Researcher: This site on an HTH marR-type domain-containing protein mixes arginines and a glutamate with small, uncharged residues, so an antibody faces both charges across one short helix-loop-helix stretch.

The target is: MAPALSLPALSSELRGVTMHLSRRLRNERADIDLGDSQFSVLAYLVRTGPHTPNELSVWEHVTPPSMNRTLNVLETAGLVTRTPDASDGRKVFVTATENGFAVVKETRRRRDAWLHSRLSALTPAERRVLEEATVILRTIVAP

The starting antibody Fv is: VH: QITLKESGPTLVKPTQTLTLTCTFSGFSLATERVRASWIRQPPGKALEWLASILGDIDKHYNPSLKSRLTVTKDTSKNQVVLTMTNMDPVDTATYYCARYIDNGFRYWGQGTLVTVSS VL: DIQMTQSPSSLSTSVGDRVTITCRASQDIDKYVAWYQQKPGKAPKLLIYDASKLHSGVASRFSGSGSGTDFTFTISSLQPEDVATYFCQQDDTPLATFGQGTKLEIK

Modeller: All structures and binding changes here come from computational prediction, not laboratory measurement. Residues are numbered sequentially along each chain, not by an antibody scheme.

Researcher: The first trial is light P94F. In CDR-L3, that proline rests against target Thr123 and Glu126. What happens?

Modeller: Predicted affinity falls sharply, and no reliable binding pose emerges. Phenylalanine may be too bulky, or the loop may need proline's rigidity. The start remains the running best.

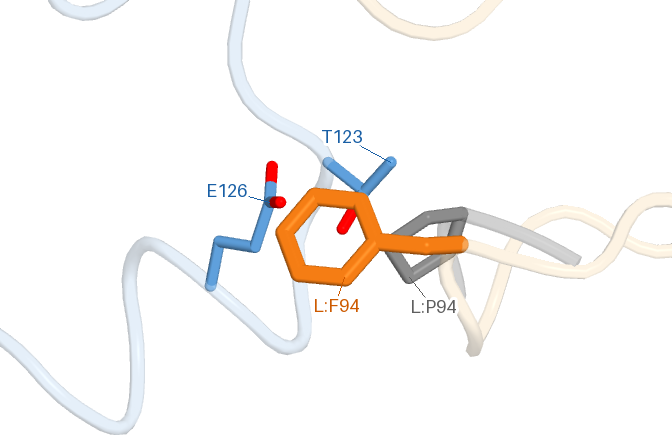
Light P94F overlaid on the earlier pose near target Thr123 and Glu126, with the old side chain gray, the new orange and target residues blue. In every panel, a dashed line is a polar contact in that particular model; the text follows the consensus of the predictions, so the two can differ.

Researcher: What about light D91A with D92G? Asp91 grazes target Thr123 and Pro124, while Asp92 makes backbone hydrogen bonds to Thr123 and Ala125 and a salt bridge with Arg128.

Modeller: Predicted affinity increases, and both substitutions carry forward. Ala91 still grazes the same residues, and Gly92 keeps only the Ala125 bond, so the contacts don't explain the gain. Removing a poorly paired charge at 91 might help, but neither change is isolated.

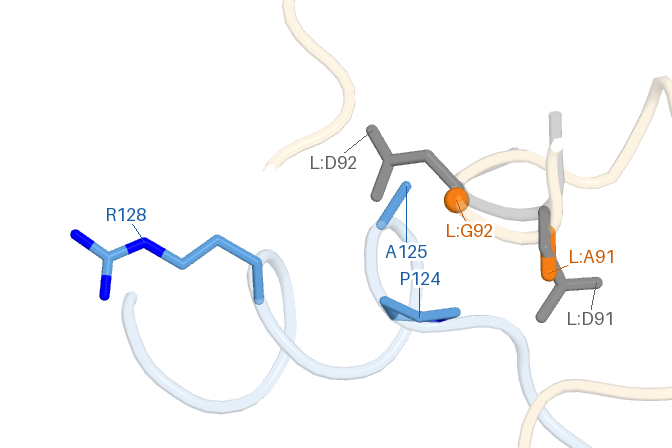
Light D91A and D92G with target Pro124, Ala125 and Arg128.

Researcher: Heavy Arg33, in CDR-H1, lies against target Arg118, positive beside positive. What does R33L do?

Modeller: The predicted effect is positive, giving a new running best. Leucine contacts both Arg118 and target Ala121, probably relieving repulsion while supplying nonpolar surface.

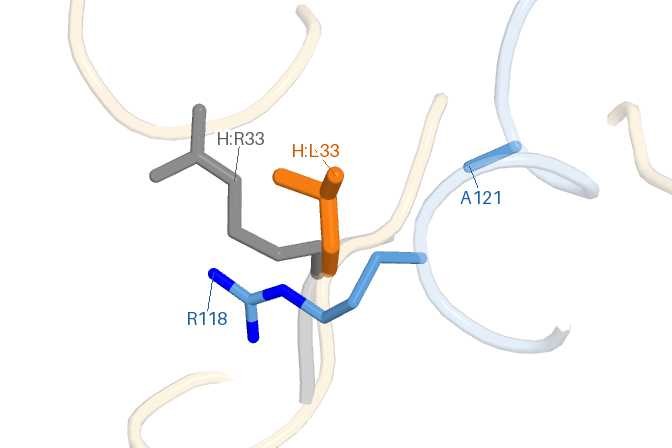
Heavy R33L with target Arg118 and Ala121.

Researcher: And light Y32I, A91L and T93N? Tyr32, in CDR-L1, leans on target Pro124. Ala91 skims Thr123 and Pro124, and Thr93 skims Thr123 and Ala125.

Modeller: Together they are expected to reduce affinity greatly, and are dropped. Ile32 and Asn93 keep similar contacts, but Leu91 skims only Pro124, and light Pro94 loses target Glu126. The larger leucine may displace CDR-L3, or the tyrosine ring may be missed.

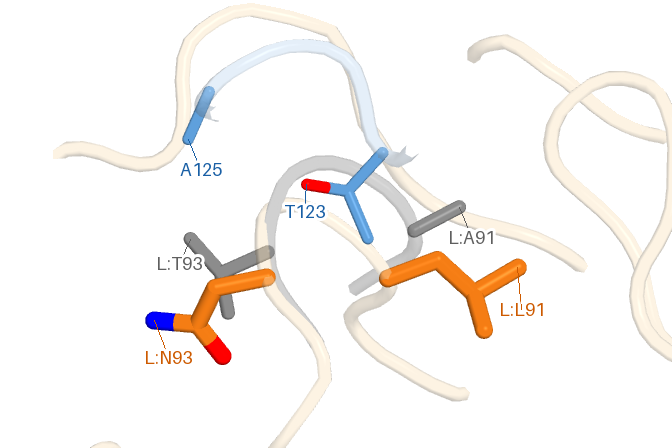
Light T93N and A91L with target Thr123 and Ala125.

Researcher: How about heavy H60N and D102N with light D30N? His60 brushes target Glu126, Asp102 bonds backbone to backbone with target Ser120, and Asp30 has no lasting contact.

Modeller: Predicted affinity is about unchanged, so the running best stands. Asn102 keeps the bond, which needs no particular side chain, while Asn60 and Asn30 make no consistent contact. These side chains seem to contribute little here.

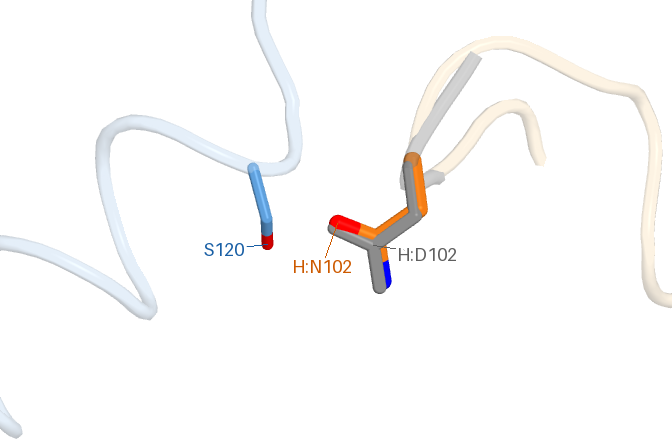
Heavy D102N with target Ser120.

Researcher: Heavy Arg35 hydrogen-bonds to the backbone of target Ala121 and forms a salt bridge with Glu126. What follows from R35S?

Modeller: A large decrease in predicted affinity, with no trustworthy pose. Serine is presumably too short to span those partners, and it lacks the charge.

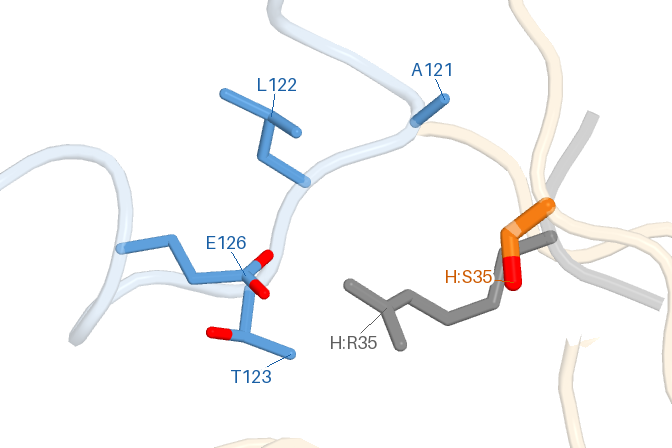
Heavy R35S with target Ala121, Leu122, Thr123 and Glu126.

Researcher: And heavy R35N, replacing the same link to Ala121 and Glu126?

Modeller: The predicted effect is again strongly negative, and the antibody cannot be placed with confidence. Polarity alone apparently cannot replace arginine's reach and charge, so Arg35 stays.

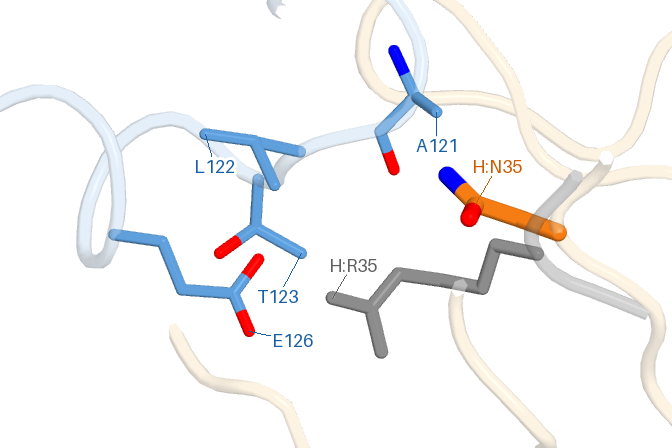
Heavy R35N overlaid on the earlier pose, with target Ala121, Leu122, Thr123 and Glu126.

Researcher: Light Y32R with P94L changes the ring on target Pro124 and the proline against Thr123 and Glu126. How does that fare?

Modeller: Predicted affinity falls steeply, and neither is kept. There is no dependable pose to inspect. Losing Pro94 could account for it, as with phenylalanine, though arginine at 32 may contribute.

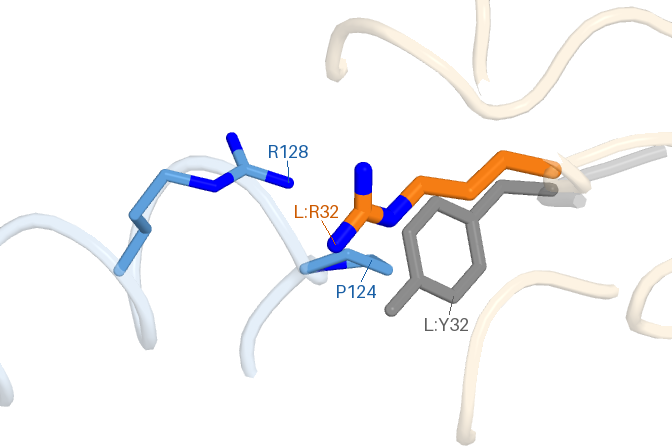
Light Y32R overlaid on the earlier pose, with target Pro124 and Arg128.

Researcher: What of heavy D58R and I101T with light G92D? Asp58, in CDR-H2, sits near the like charge of target Glu126. Ile101, in CDR-H3, touches Ser120, and Gly92 bonds to Ala125.

Modeller: Predicted affinity rises, and all three enter the running best. Arg58 lies along Glu126 and forms a salt bridge, Thr101 hydrogen-bonds to Ser120, and Asp92 regains its Thr123 bond and Arg128 bridge. Turning repulsion into attraction is a plausible reason, but the credit belongs to the set.

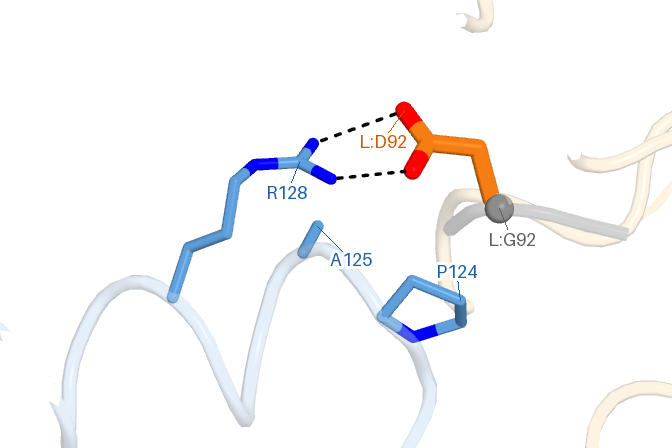
Light G92D with target Pro124, Ala125 and Arg128.

Researcher: Then heavy R58Y with light H55Q? Arg58 has that bridge to Glu126, while His55, in CDR-L2, has no regular target partner.

Modeller: The predicted effect is neutral, and neither is adopted. Tyr58 contacts and hydrogen-bonds to Glu126, Gln55 stays unengaged, and heavy Leu54 loses target Ala121. A neutral donor can apparently stand in for the charge.

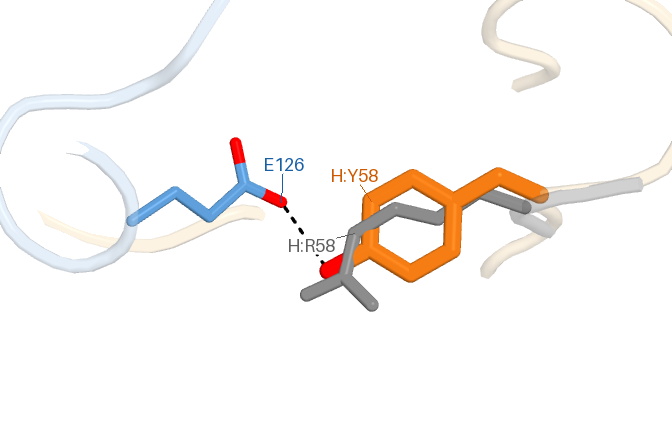
Heavy R58Y with target Glu126.

Researcher: What about heavy D56E and T101I with light D92Y? Asp56 has no stable contact, Thr101 bonds to target Ser120, and Asp92 engages Thr123, Ala125 and Arg128.

Modeller: Predicted affinity holds roughly level, leaving the running best in place. Glu56 remains unengaged and Ile101 rests on Ser120. Tyr92 keeps both backbone bonds, covers target Pro124, Ala125 and Arg128, and hydrogen-bonds to Arg128. Light Asp30 now forms a salt bridge with that arginine, while heavy Leu54 loses Ala121. The gains and losses may cancel.

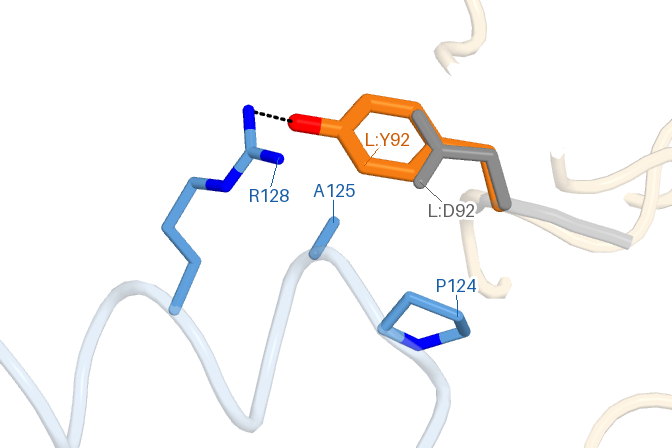
Light D92Y with target Pro124, Ala125 and Arg128.

Researcher: And heavy Y100F and N103W with light D92V? Tyr100 lies on target Thr123, Asn103 touches Pro124 and hydrogen-bonds to Arg127, and Asp92 has its backbone bonds and Arg128 bridge.

Modeller: Predicted affinity decreases, so they are set aside. Phe100 still meets Thr123. Trp103 bonds to the backbone of target Leu122 and contacts Thr123, Pro124 and Arg127, but lacks the Arg127 hydrogen bond. Val92 keeps only the backbone bonds. Added packing may not repay two arginines losing polar partners.

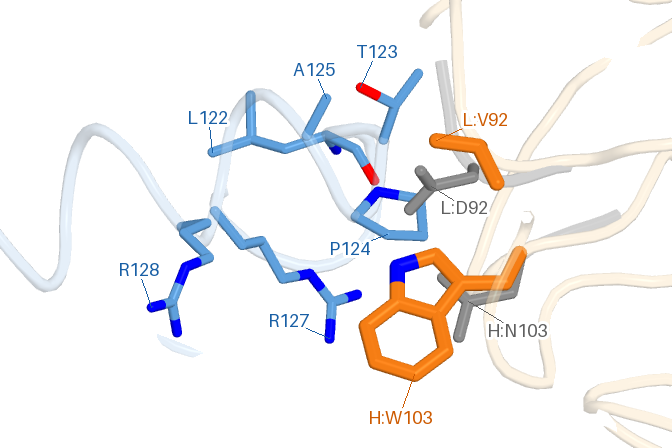
Heavy N103W and light D92V with target Leu122 through Ala125, Arg127 and Arg128.

Researcher: Suppose heavy R58Y and T101I come together, replacing the bridge to target Glu126 and the hydrogen bond to Ser120?

Modeller: There is little change in predicted affinity, and the running best stays. Tyr58 again touches and bonds to Glu126, Ile101 meets Ser120, and heavy Leu54 loses Ala121. Both positions seem to accept alternatives.

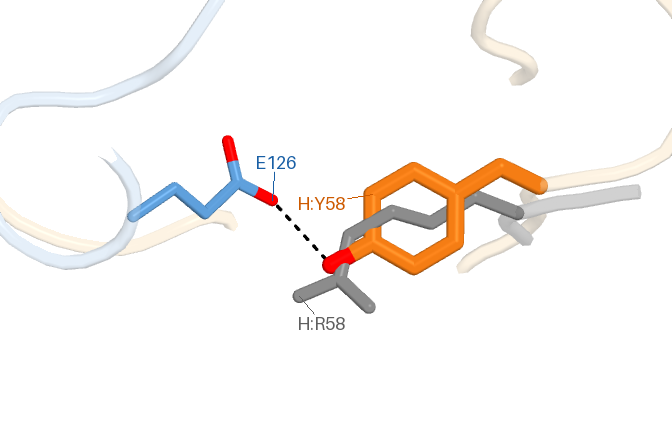
Heavy R58Y beside target Glu126.

Researcher: How does heavy L33V with T101I compare? Leu33 contacts target Arg118 and Ala121, and Thr101 bonds to Ser120.

Modeller: Predicted affinity is much the same, so neither carries forward. Val33 reaches only Arg118, Ile101 touches Ser120, and light Thr93 settles against target Ala125. This suggests that shedding the positive charge at 33 matters more than reaching Ala121.

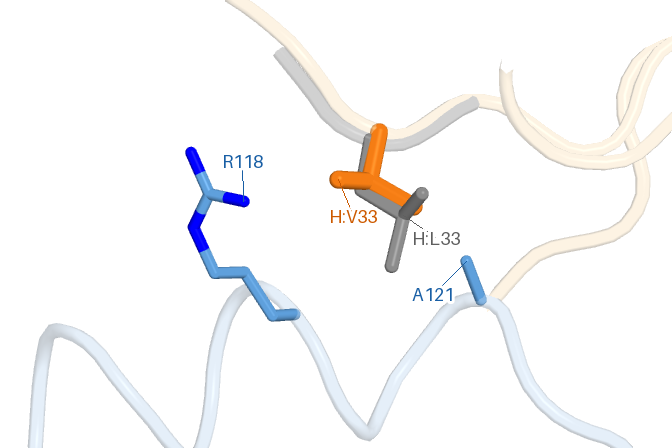
Heavy L33V with target Arg118 and Ala121.

Researcher: What about heavy Y100I and T101P with light Y32R? The old residues contact target Thr123, Ser120 and Pro124, respectively.

Modeller: This trial is expected to reduce affinity severely. Arg32 still touches Pro124, but Ile100 and Pro101 disengage. In the heavy chain, Arg35 also loses its Ala121 bond, Asp102 its Ser120 bond, and Asn103 its Pro124 contact. Proline may distort CDR-H3, though the three substitutions cannot be separated.

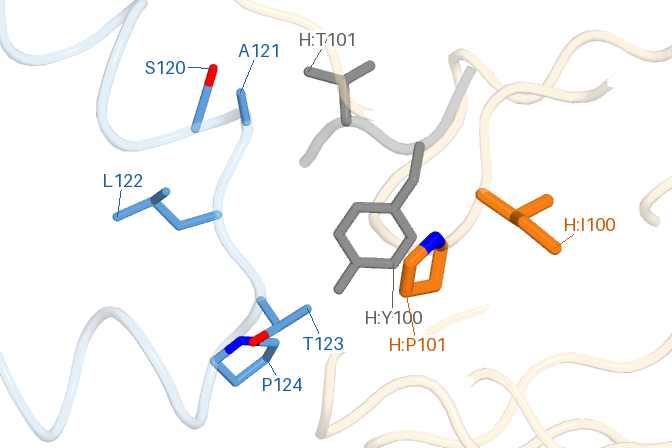
Heavy Y100I and T101P with target Ser120 through Pro124.

Researcher: Which design ranks highest overall?

Modeller: The one carrying heavy R33L, D58R and I101T with light D91A, and aspartate again at light 92. Its predicted affinity is far above the start's, and its modelled interface is moderately confident.

Its sequence is: VH: QITLKESGPTLVKPTQTLTLTCTFSGFSLATELVRASWIRQPPGKALEWLASILGDIRKHYNPSLKSRLTVTKDTSKNQVVLTMTNMDPVDTATYYCARYTDNGFRYWGQGTLVTVSS VL: DIQMTQSPSSLSTSVGDRVTITCRASQDIDKYVAWYQQKPGKAPKLLIYDASKLHSGVASRFSGSGSGTDFTFTISSLQPEDVATYFCQQADTPLATFGQGTKLEIK

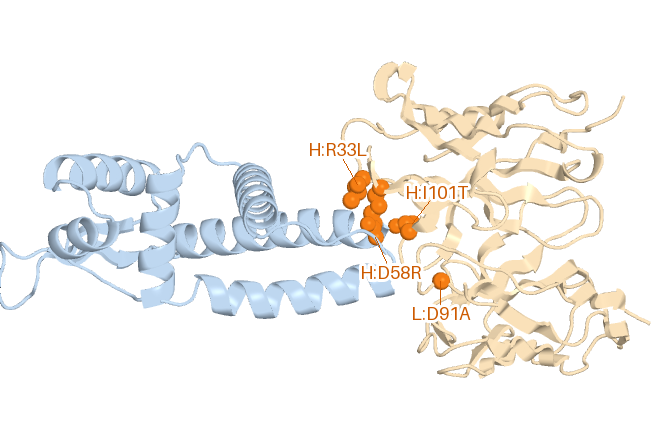
The whole final complex, with the target pale blue, the binder pale orange and side chains that differ from the start as orange spheres.

Researcher: So what does this target want from a binder?

Modeller: The predictions favor arginine at heavy 35, spanning target Ala121 and Glu126, and arginine or tyrosine at heavy 58 as another partner for that glutamate. Beside target Arg118, they favor leucine or valine at heavy 33.

Around target Thr123 and Pro124, they favor light Pro94 and, on evidence from combined substitutions, alanine at light 91 and aromatic rings at light 32 and heavy 100. Heavy 102 and light 92 supply backbone hydrogen bonds. Heavy Asn103 and aspartate or tyrosine at light 92 give target Arg127 and Arg128 polar partners, while heavy 101 accepts threonine or isoleucine.

They argue against like charges facing Arg118 or Glu126, short neutral residues at heavy 35, bulky replacements for light Pro94 and, less certainly, proline at heavy 101.